The starting design is a 116-residue nanobody against an HTH MerR-type domain-containing protein from Priestia endophytica. It sits on a mostly helical patch, using all three CDR loops and part of its framework.

Target sequence: MSKNYTMKELVEQYNVSEDTLRYYEKIELLPPVDRKANGHRVYKEVHKETLKMIKCLKKTGMSLQQYLQALNVQLTENELHELDHIFDQNNG

Starting nanobody: QVQLQESGGGLVQPGGSLRLSCAASGDIRRFDLLGWYRQSPGKQRELVATIFSNGLALHVYSVKGRFTISRENAKNAWYLQMNSLKPEDTGVYYCHAISENGPQSWGQGTQVTVSS

Computed backbone of the complex, before any changes:
Amino acid sequence: MSKNYTMKELVEQYNVSEDTLRYYEKIELLPPVDRKANGHRVYKEVHKETLKMIKCLKKTGMSLQQYLQALNVQLTENELHELDHIFDQNNG
Amino acid sequence: QVQLQESGGGLVQPGGSLRLSCAASGDIRRFDLLGWYRQSPGKQRELVATIFSNGLALHVYSVKGRFTISRENAKNAWYLQMNSLKPEDTGVYYCHAISENGPQSWGQGTQVTVSS
């Protein structure tokens, strides 16, 4: 069954920050995120599954940079530095 | 705990093919990710390919177009078809399974050697 999620629900469920979710959207790790008329983000099951994937990959001890390289996501040196900082935070 | 056993490794010439199999002792549908990793001597274990419960497959760039991960839920197994093998593919290949809120499971490894 298809379900919509708020940013707050995903933050709580996956223990990630709102800034992390916005950043994943910016670097296109998340599929495009729809907006309500009031501007609030609407997340779908595909976004939840992406966060689940990231959570599982973190348990393997591999860096998110290694997985982004495998996905052929190209980041600047500054974006790589920002991502490593976010990923090393104990928020998820 | 689900037990995992790899098979299909061996010695092959460059350009050759191998098919690795991972047999699980339980229902693989309970895992969120199934995968193949490899480790060359003196290096860290690295991801090769992974396949999600919904069937989405991810392959690392160095093997895209040459390797294909697949799964057979009815047989509690998943596979790595390895074509156009190169000497740099040499290493021990491990199958791996993990769920979001459960423990990881690893196989014991199968040797793949690509040598002329």

The nanobody's Leu33 rests on the target's Cys56 and Leu57, its CDR2 covers Met53 and Leu71, and its CDR3 meets Lys52, Lys55 and Lys59. Framework side chains reach the target's Met62, Tyr67 and Ala70. Numbering runs sequentially along each chain, not by an antibody scheme, and edits always refer to the nanobody.

All structures and effects here come from a prediction model, so real binding may differ.

## Positions 52 and 98

What does F52L/I98Y do? The mutant ranks better and becomes the parent sequence. Leu52 keeps phenylalanine's contact with the target's Met53 and adds Glu49. Where Ile98 touched only the target's Lys59, the broader Tyr98 also covers Cys56 and Thr60. The pose shifts, giving CDR2 further contacts while the nanobody's Glu100 loses several. This pair alone cannot tell us which edit matters more.

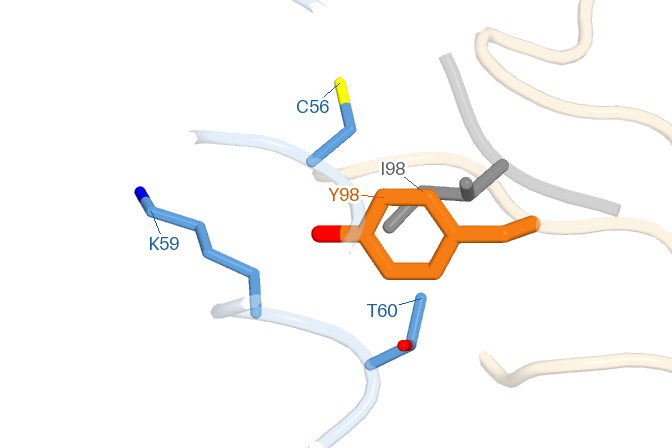
I98Y, with the old side chain in gray, the new one in orange, and the target's Cys56, Lys59 and Thr60 in blue. Dashes in these pictures mark polar contacts in a single prediction; the text goes by what most predictions agree on, which may be fewer bonds.

## Rings at 33 and 104

How does L33F/Q104H fare? It brings a large predicted loss. Leu33 lay against the target's Cys56 and Leu57, and Gln104 against Thr60, but the mutant has no reliable pose. Either rigid ring could be a poor fit.

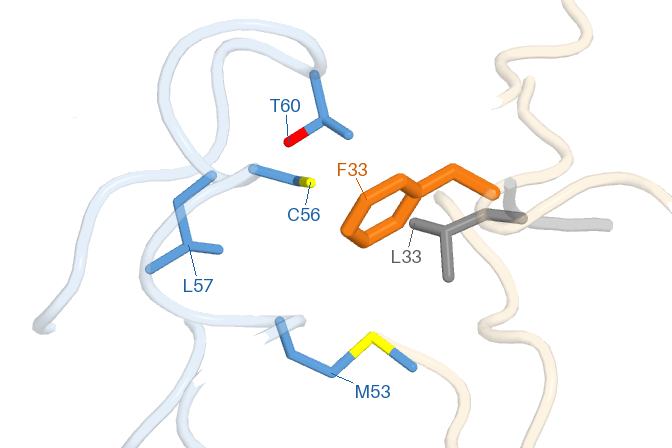
L33F beside the target's Met53, Cys56, Leu57 and Thr60.

## Tryptophan and histidine

What about L33W/Y98H? This ranks far worse, and the complex cannot be modelled with confidence. Tryptophan may crowd the spot Leu33 fills, or histidine may cover less of the target than Tyr98.

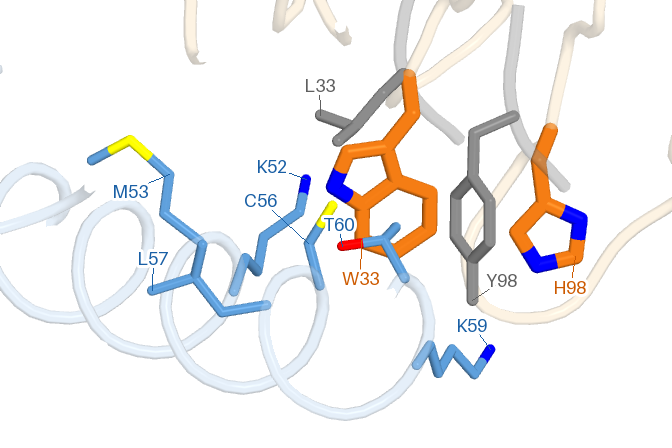
L33W/Y98H among the target's Met53, Cys56, Leu57, Lys59 and Thr60.

## Glutamine at 98

What happens with Y98Q alone? The predicted effect is negative. Gln98 still touches the target's Cys56 and Lys59 but misses Thr60. The new CDR2 contacts vanish and the nanobody's Glu100 recovers its old ones, suggesting that the tyrosine ring supports the shifted pose.

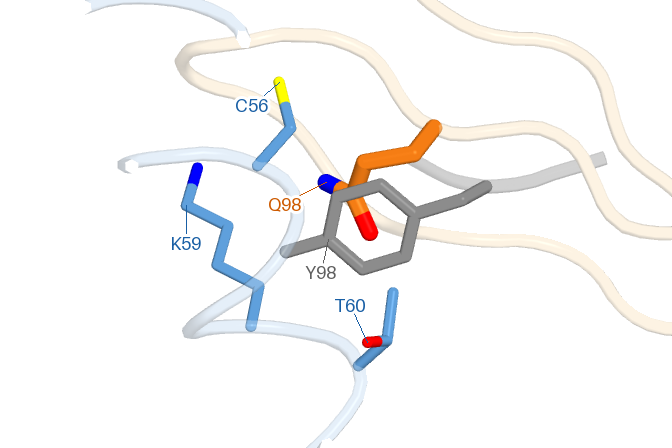
Y98Q with the target's Cys56, Lys59 and Thr60.

## Serine at 104

How does Q104S compare with the parent sequence? It is expected to reduce affinity sharply, and no dependable pose emerges. Serine is polar like glutamine, but probably too short to lean on the target's Thr60.

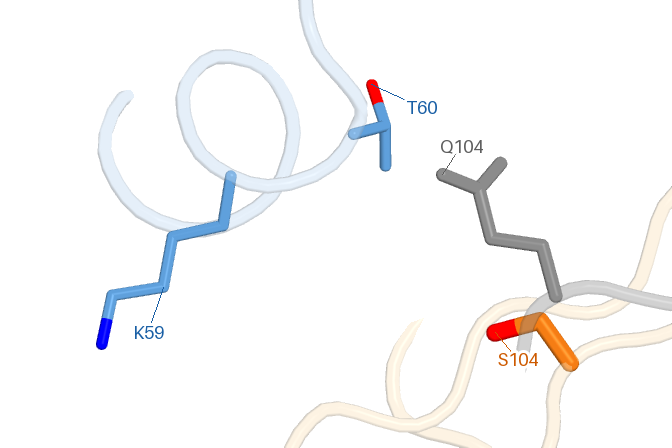
Q104S, overlaid on the parent sequence's pose, near the target's Lys59 and Thr60.

## Asparagine at 98

And Y98N? The mutant ranks worse. Asn98 hydrogen-bonds to the target's Lys59 and the backbone of Cys56, but gives up Thr60. The pose moves and the same CDR2 contacts disappear, so these bonds seem a poor trade for the ring's broad surface.

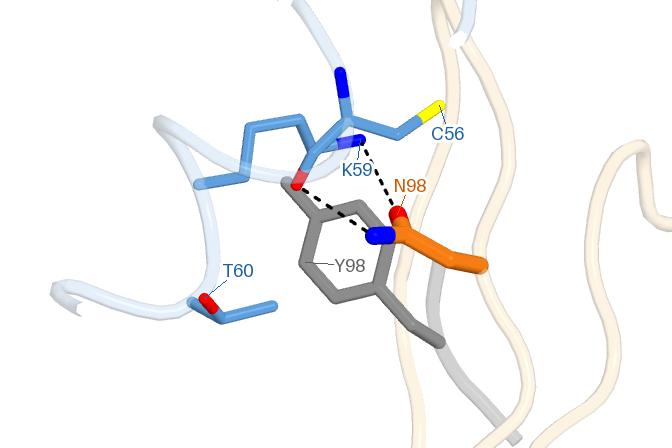
Y98N facing the target's Cys56, Lys59 and Thr60.

## Positions 32 and 55

What comes of D32E/G55S? The result is a predicted gain, and both edits enter the parent sequence. Asp32 only grazed the target's Lys52 and Cys56, whereas Glu32, one carbon longer, settles against Cys56. Neither glycine nor serine at 55 holds a lasting contact, and the nanobody's Glu100 loses its salt bridge to the target's Lys55. The extra reach may help, but neither edit is tested alone.

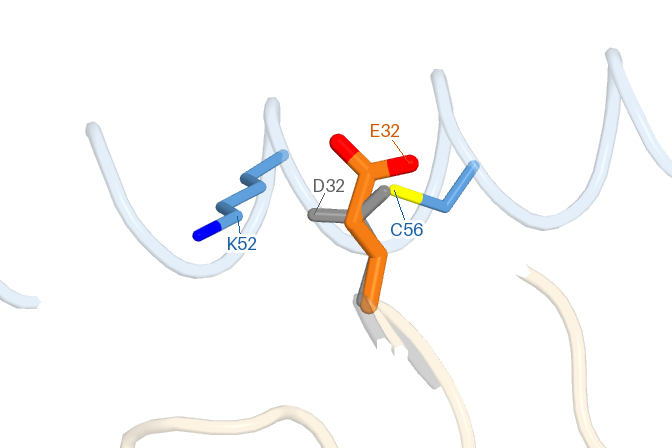
D32E next to the target's Lys52 and Cys56.

## An isomer at 33

What is the effect of L33I? It is a large predicted loss, with no trustworthy pose. Isoleucine is as big and hydrophobic as leucine but branches closer to the backbone. The surface at the target's Cys56 and Leu57 therefore seems selective for shape, which would also fit the two aromatic mutants.

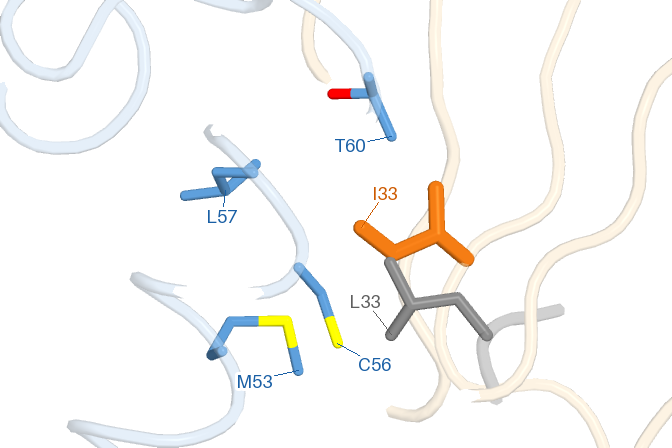
L33I by the target's Met53, Cys56, Leu57 and Thr60.

## Arginine and tyrosine

Where does L56R/Q104Y land? It ranks far worse, and its placement is uncertain. In the parent sequence, Leu56 lies on the target's Glu49 and Met53, while Gln104 both touches Thr60 and hydrogen-bonds to its backbone. Arginine could in principle pair with Glu49, but any benefit is hidden, and the loss could come from either edit.

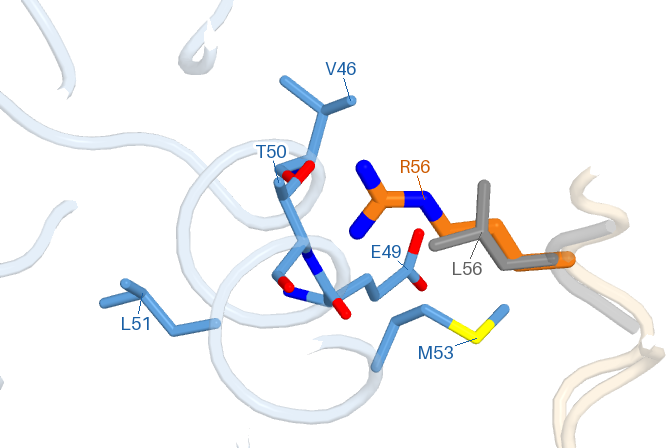
L56R, overlaid on the parent sequence's pose, near the target's Val46, Glu49, Thr50 and Met53.

## Asparagine in a new background

How does Y98N behave now that Glu32 and Ser55 are present? The predicted effect is strongly negative. Tyr98 was resting on the target's Lys59 and Thr60, and this time asparagine yields no credible pose. The size of an edit's cost apparently depends on the surrounding sequence.

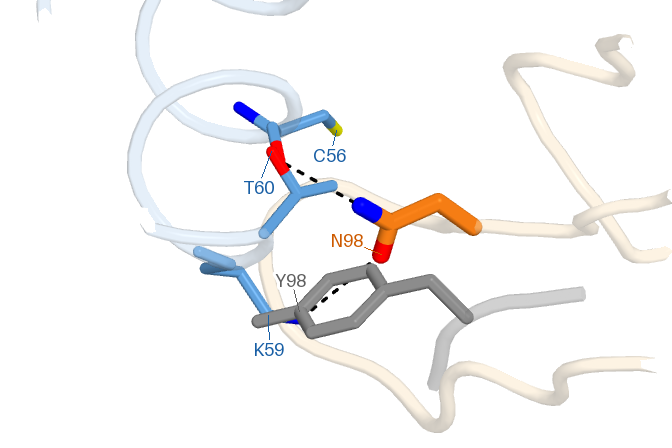
Y98N in the updated parent sequence, with the target's Cys56, Lys59 and Thr60.

## Lysine at 57

Does A57K matter? The ranking is essentially unchanged, and the parent sequence stays. Both side chains only brush the target's Met53, so the added charge seems to have little to act on. The nanobody's Asn54 loses its hydrogen bond to the target's Glu49 at no clear cost.

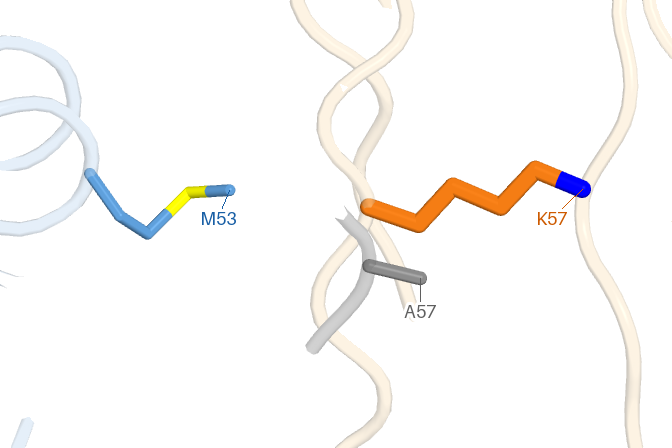
A57K near the target's Met53.

## Alanine and aspartate

What does T50A/Y98D bring? It is expected to reduce affinity. The nanobody's Thr50 sat against the target's Met53 and Leu57, which alanine scarcely reaches. Asp98 touches the target's Cys56 and forms a salt bridge with Lys59, but leaves Thr60, and the nanobody's Gln104 loses its hydrogen bond. Even with another new salt bridge, from Glu32 to the target's Lys52, charge pairing does not seem to repay the lost contacts.

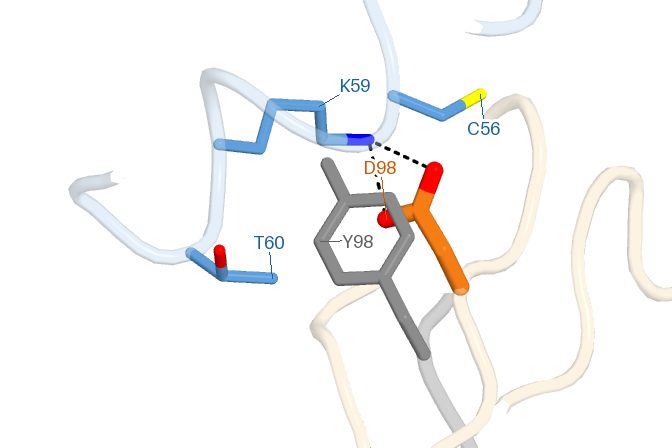
Y98D with the target's Cys56, Lys59 and Thr60.

## Tyrosine at 56

What follows from L56Y? It is expected to enhance affinity, and it joins the parent sequence. Tyr56 keeps leucine's contacts with the target's Glu49 and Met53 and adds a hydrogen bond to the target's Thr50. The nanobody's Leu33 also gains contact with Met53. A ring tipped with a hydroxyl plausibly suits this spot, where nonpolar surface borders polar groups.

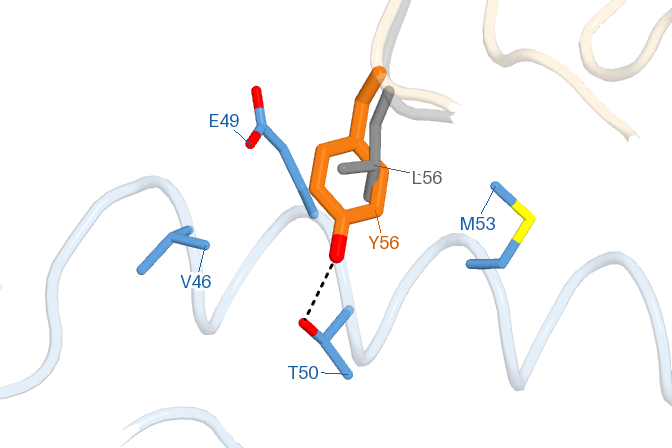
L56Y among the target's Val46, Glu49, Thr50 and Met53.

## Glycine at 54

How does N54G rank? About level with the parent sequence, so it is not kept. The hydrogen bond to the target's Glu49 goes, while the nanobody's Leu52 gains contact with Glu49 and its Tyr56 presses on the target's Thr50. The bond may be worth little, or its neighbours may compensate.

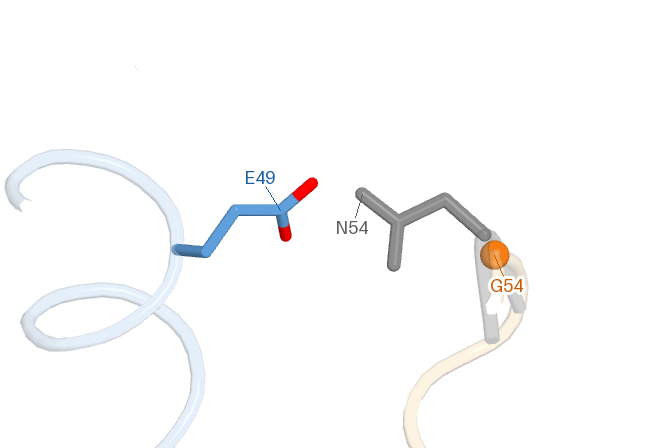
N54G beside the target's Glu49.

## Histidine at 104

What does Q104H do by itself? It gives a predicted loss. His104 still touches the target's Thr60 but lacks glutamine's hydrogen bond to that backbone. Together with the serine mutant, this suggests that the position needs both reach and a well-placed polar tip.

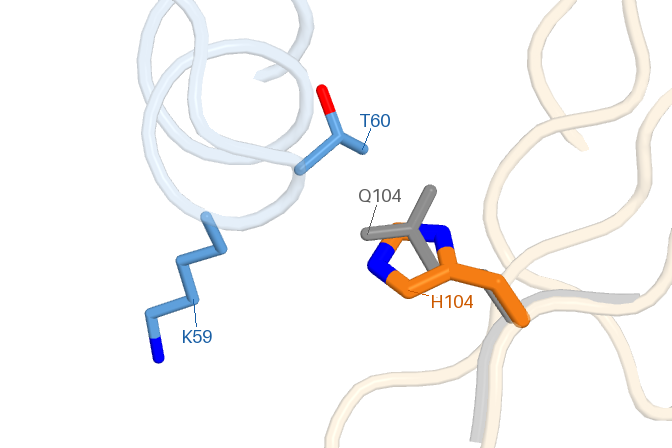
Q104H by the target's Lys59 and Thr60.

## Larger residues in CDR2

How does T50I/N54Y turn out? It ranks far worse, with no convincing pose. The nanobody's Thr50 lay on the target's Met53 and Leu57, and its Asn54 bonded to Glu49. Crowding at either site is possible, but there are no contacts to confirm it.

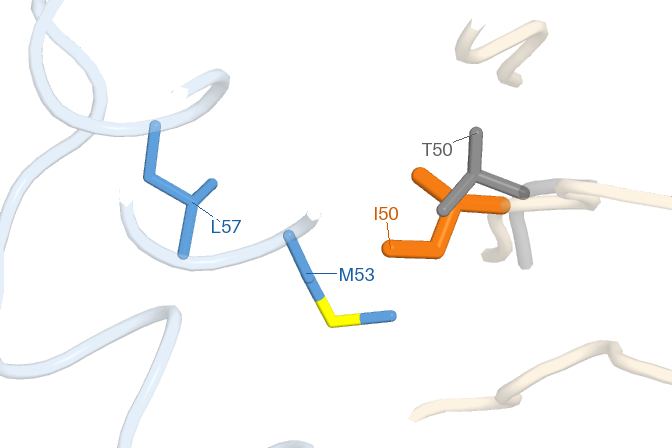
T50I with the target's Met53 and Leu57.

## Leucine at 59

Does H59L change anything? The predicted effect is neutral, and the edit is left out. Either side chain only skims the target's Leu71, probably too lightly for hydrophobicity to count. A new contact between the nanobody's Leu52 and the target's Glu49 brings no evident benefit.

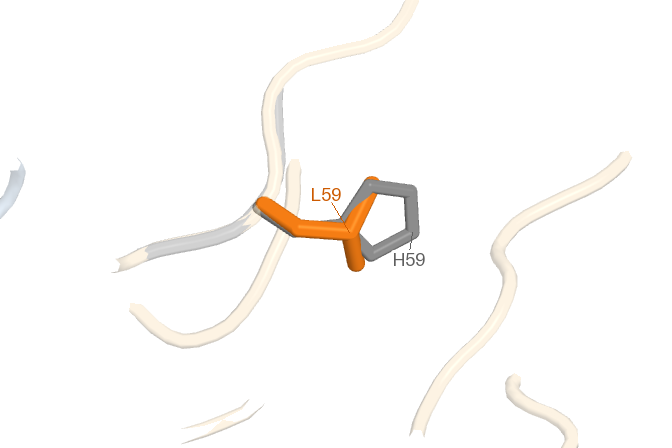
H59L, with no target residue close enough to draw.

## Positions 31 and 102

What about F31Y/G102Q? The mutant ranks about the same and is not adopted. Neither position has a stable contact with the target before or after, which probably explains the indifference.

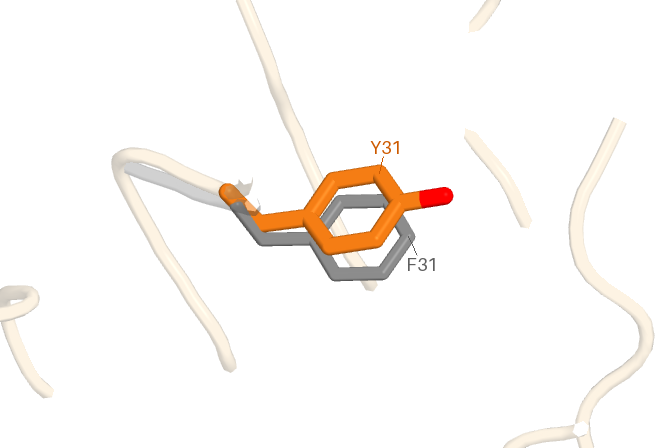
F31Y, with no target residue near enough to show.

## What this target wants

The best design carries D32E/F52L/G55S/L56Y/I98Y. It ranks far better than the start, although its predicted interface is only moderately confident.

Final nanobody: QVQLQESGGGLVQPGGSLRLSCAASGDIRRFELLGWYRQSPGKQRELVATILSNSYALHVYSVKGRFTISRENAKNAWYLQMNSLKPEDTGVYYCHAYSENGPQSWGQGTQVTVSS

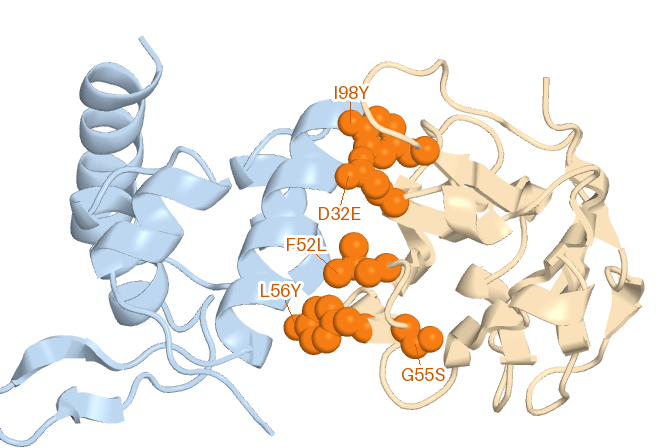
The final complex, with the target in pale blue, the nanobody in pale orange, and side chains that differ from the start as orange spheres.

The predictions favor closely fitted cover for the target's Met53, Cys56 and Leu57, with leucine at nanobody position 33 and, more tentatively, threonine at 50 and leucine at 52. They favor a tyrosine on either side: Tyr56 packs and hydrogen-bonds at the target's Glu49 and Thr50, while Tyr98 spans Cys56, Lys59 and Thr60. Position 104 does best as glutamine, which reaches the backbone of the target's Thr60.

The nanobody's Leu47, Leu58, Val60 and Tyr61 extend the interface over the target's Met62, Tyr67, Ala70 and Leu71, and its Glu100 pairs with Lys59, though none of these was varied. Nanobody positions 31, 57, 59 and 102 appear tolerant of the edits tried, and the Asn54 hydrogen bond looks dispensable.

The predictions argue against reshaping Leu33, replacing Gln104, or trading the Tyr98 ring for a smaller polar side chain, even one that offers hydrogen bonds or a salt bridge.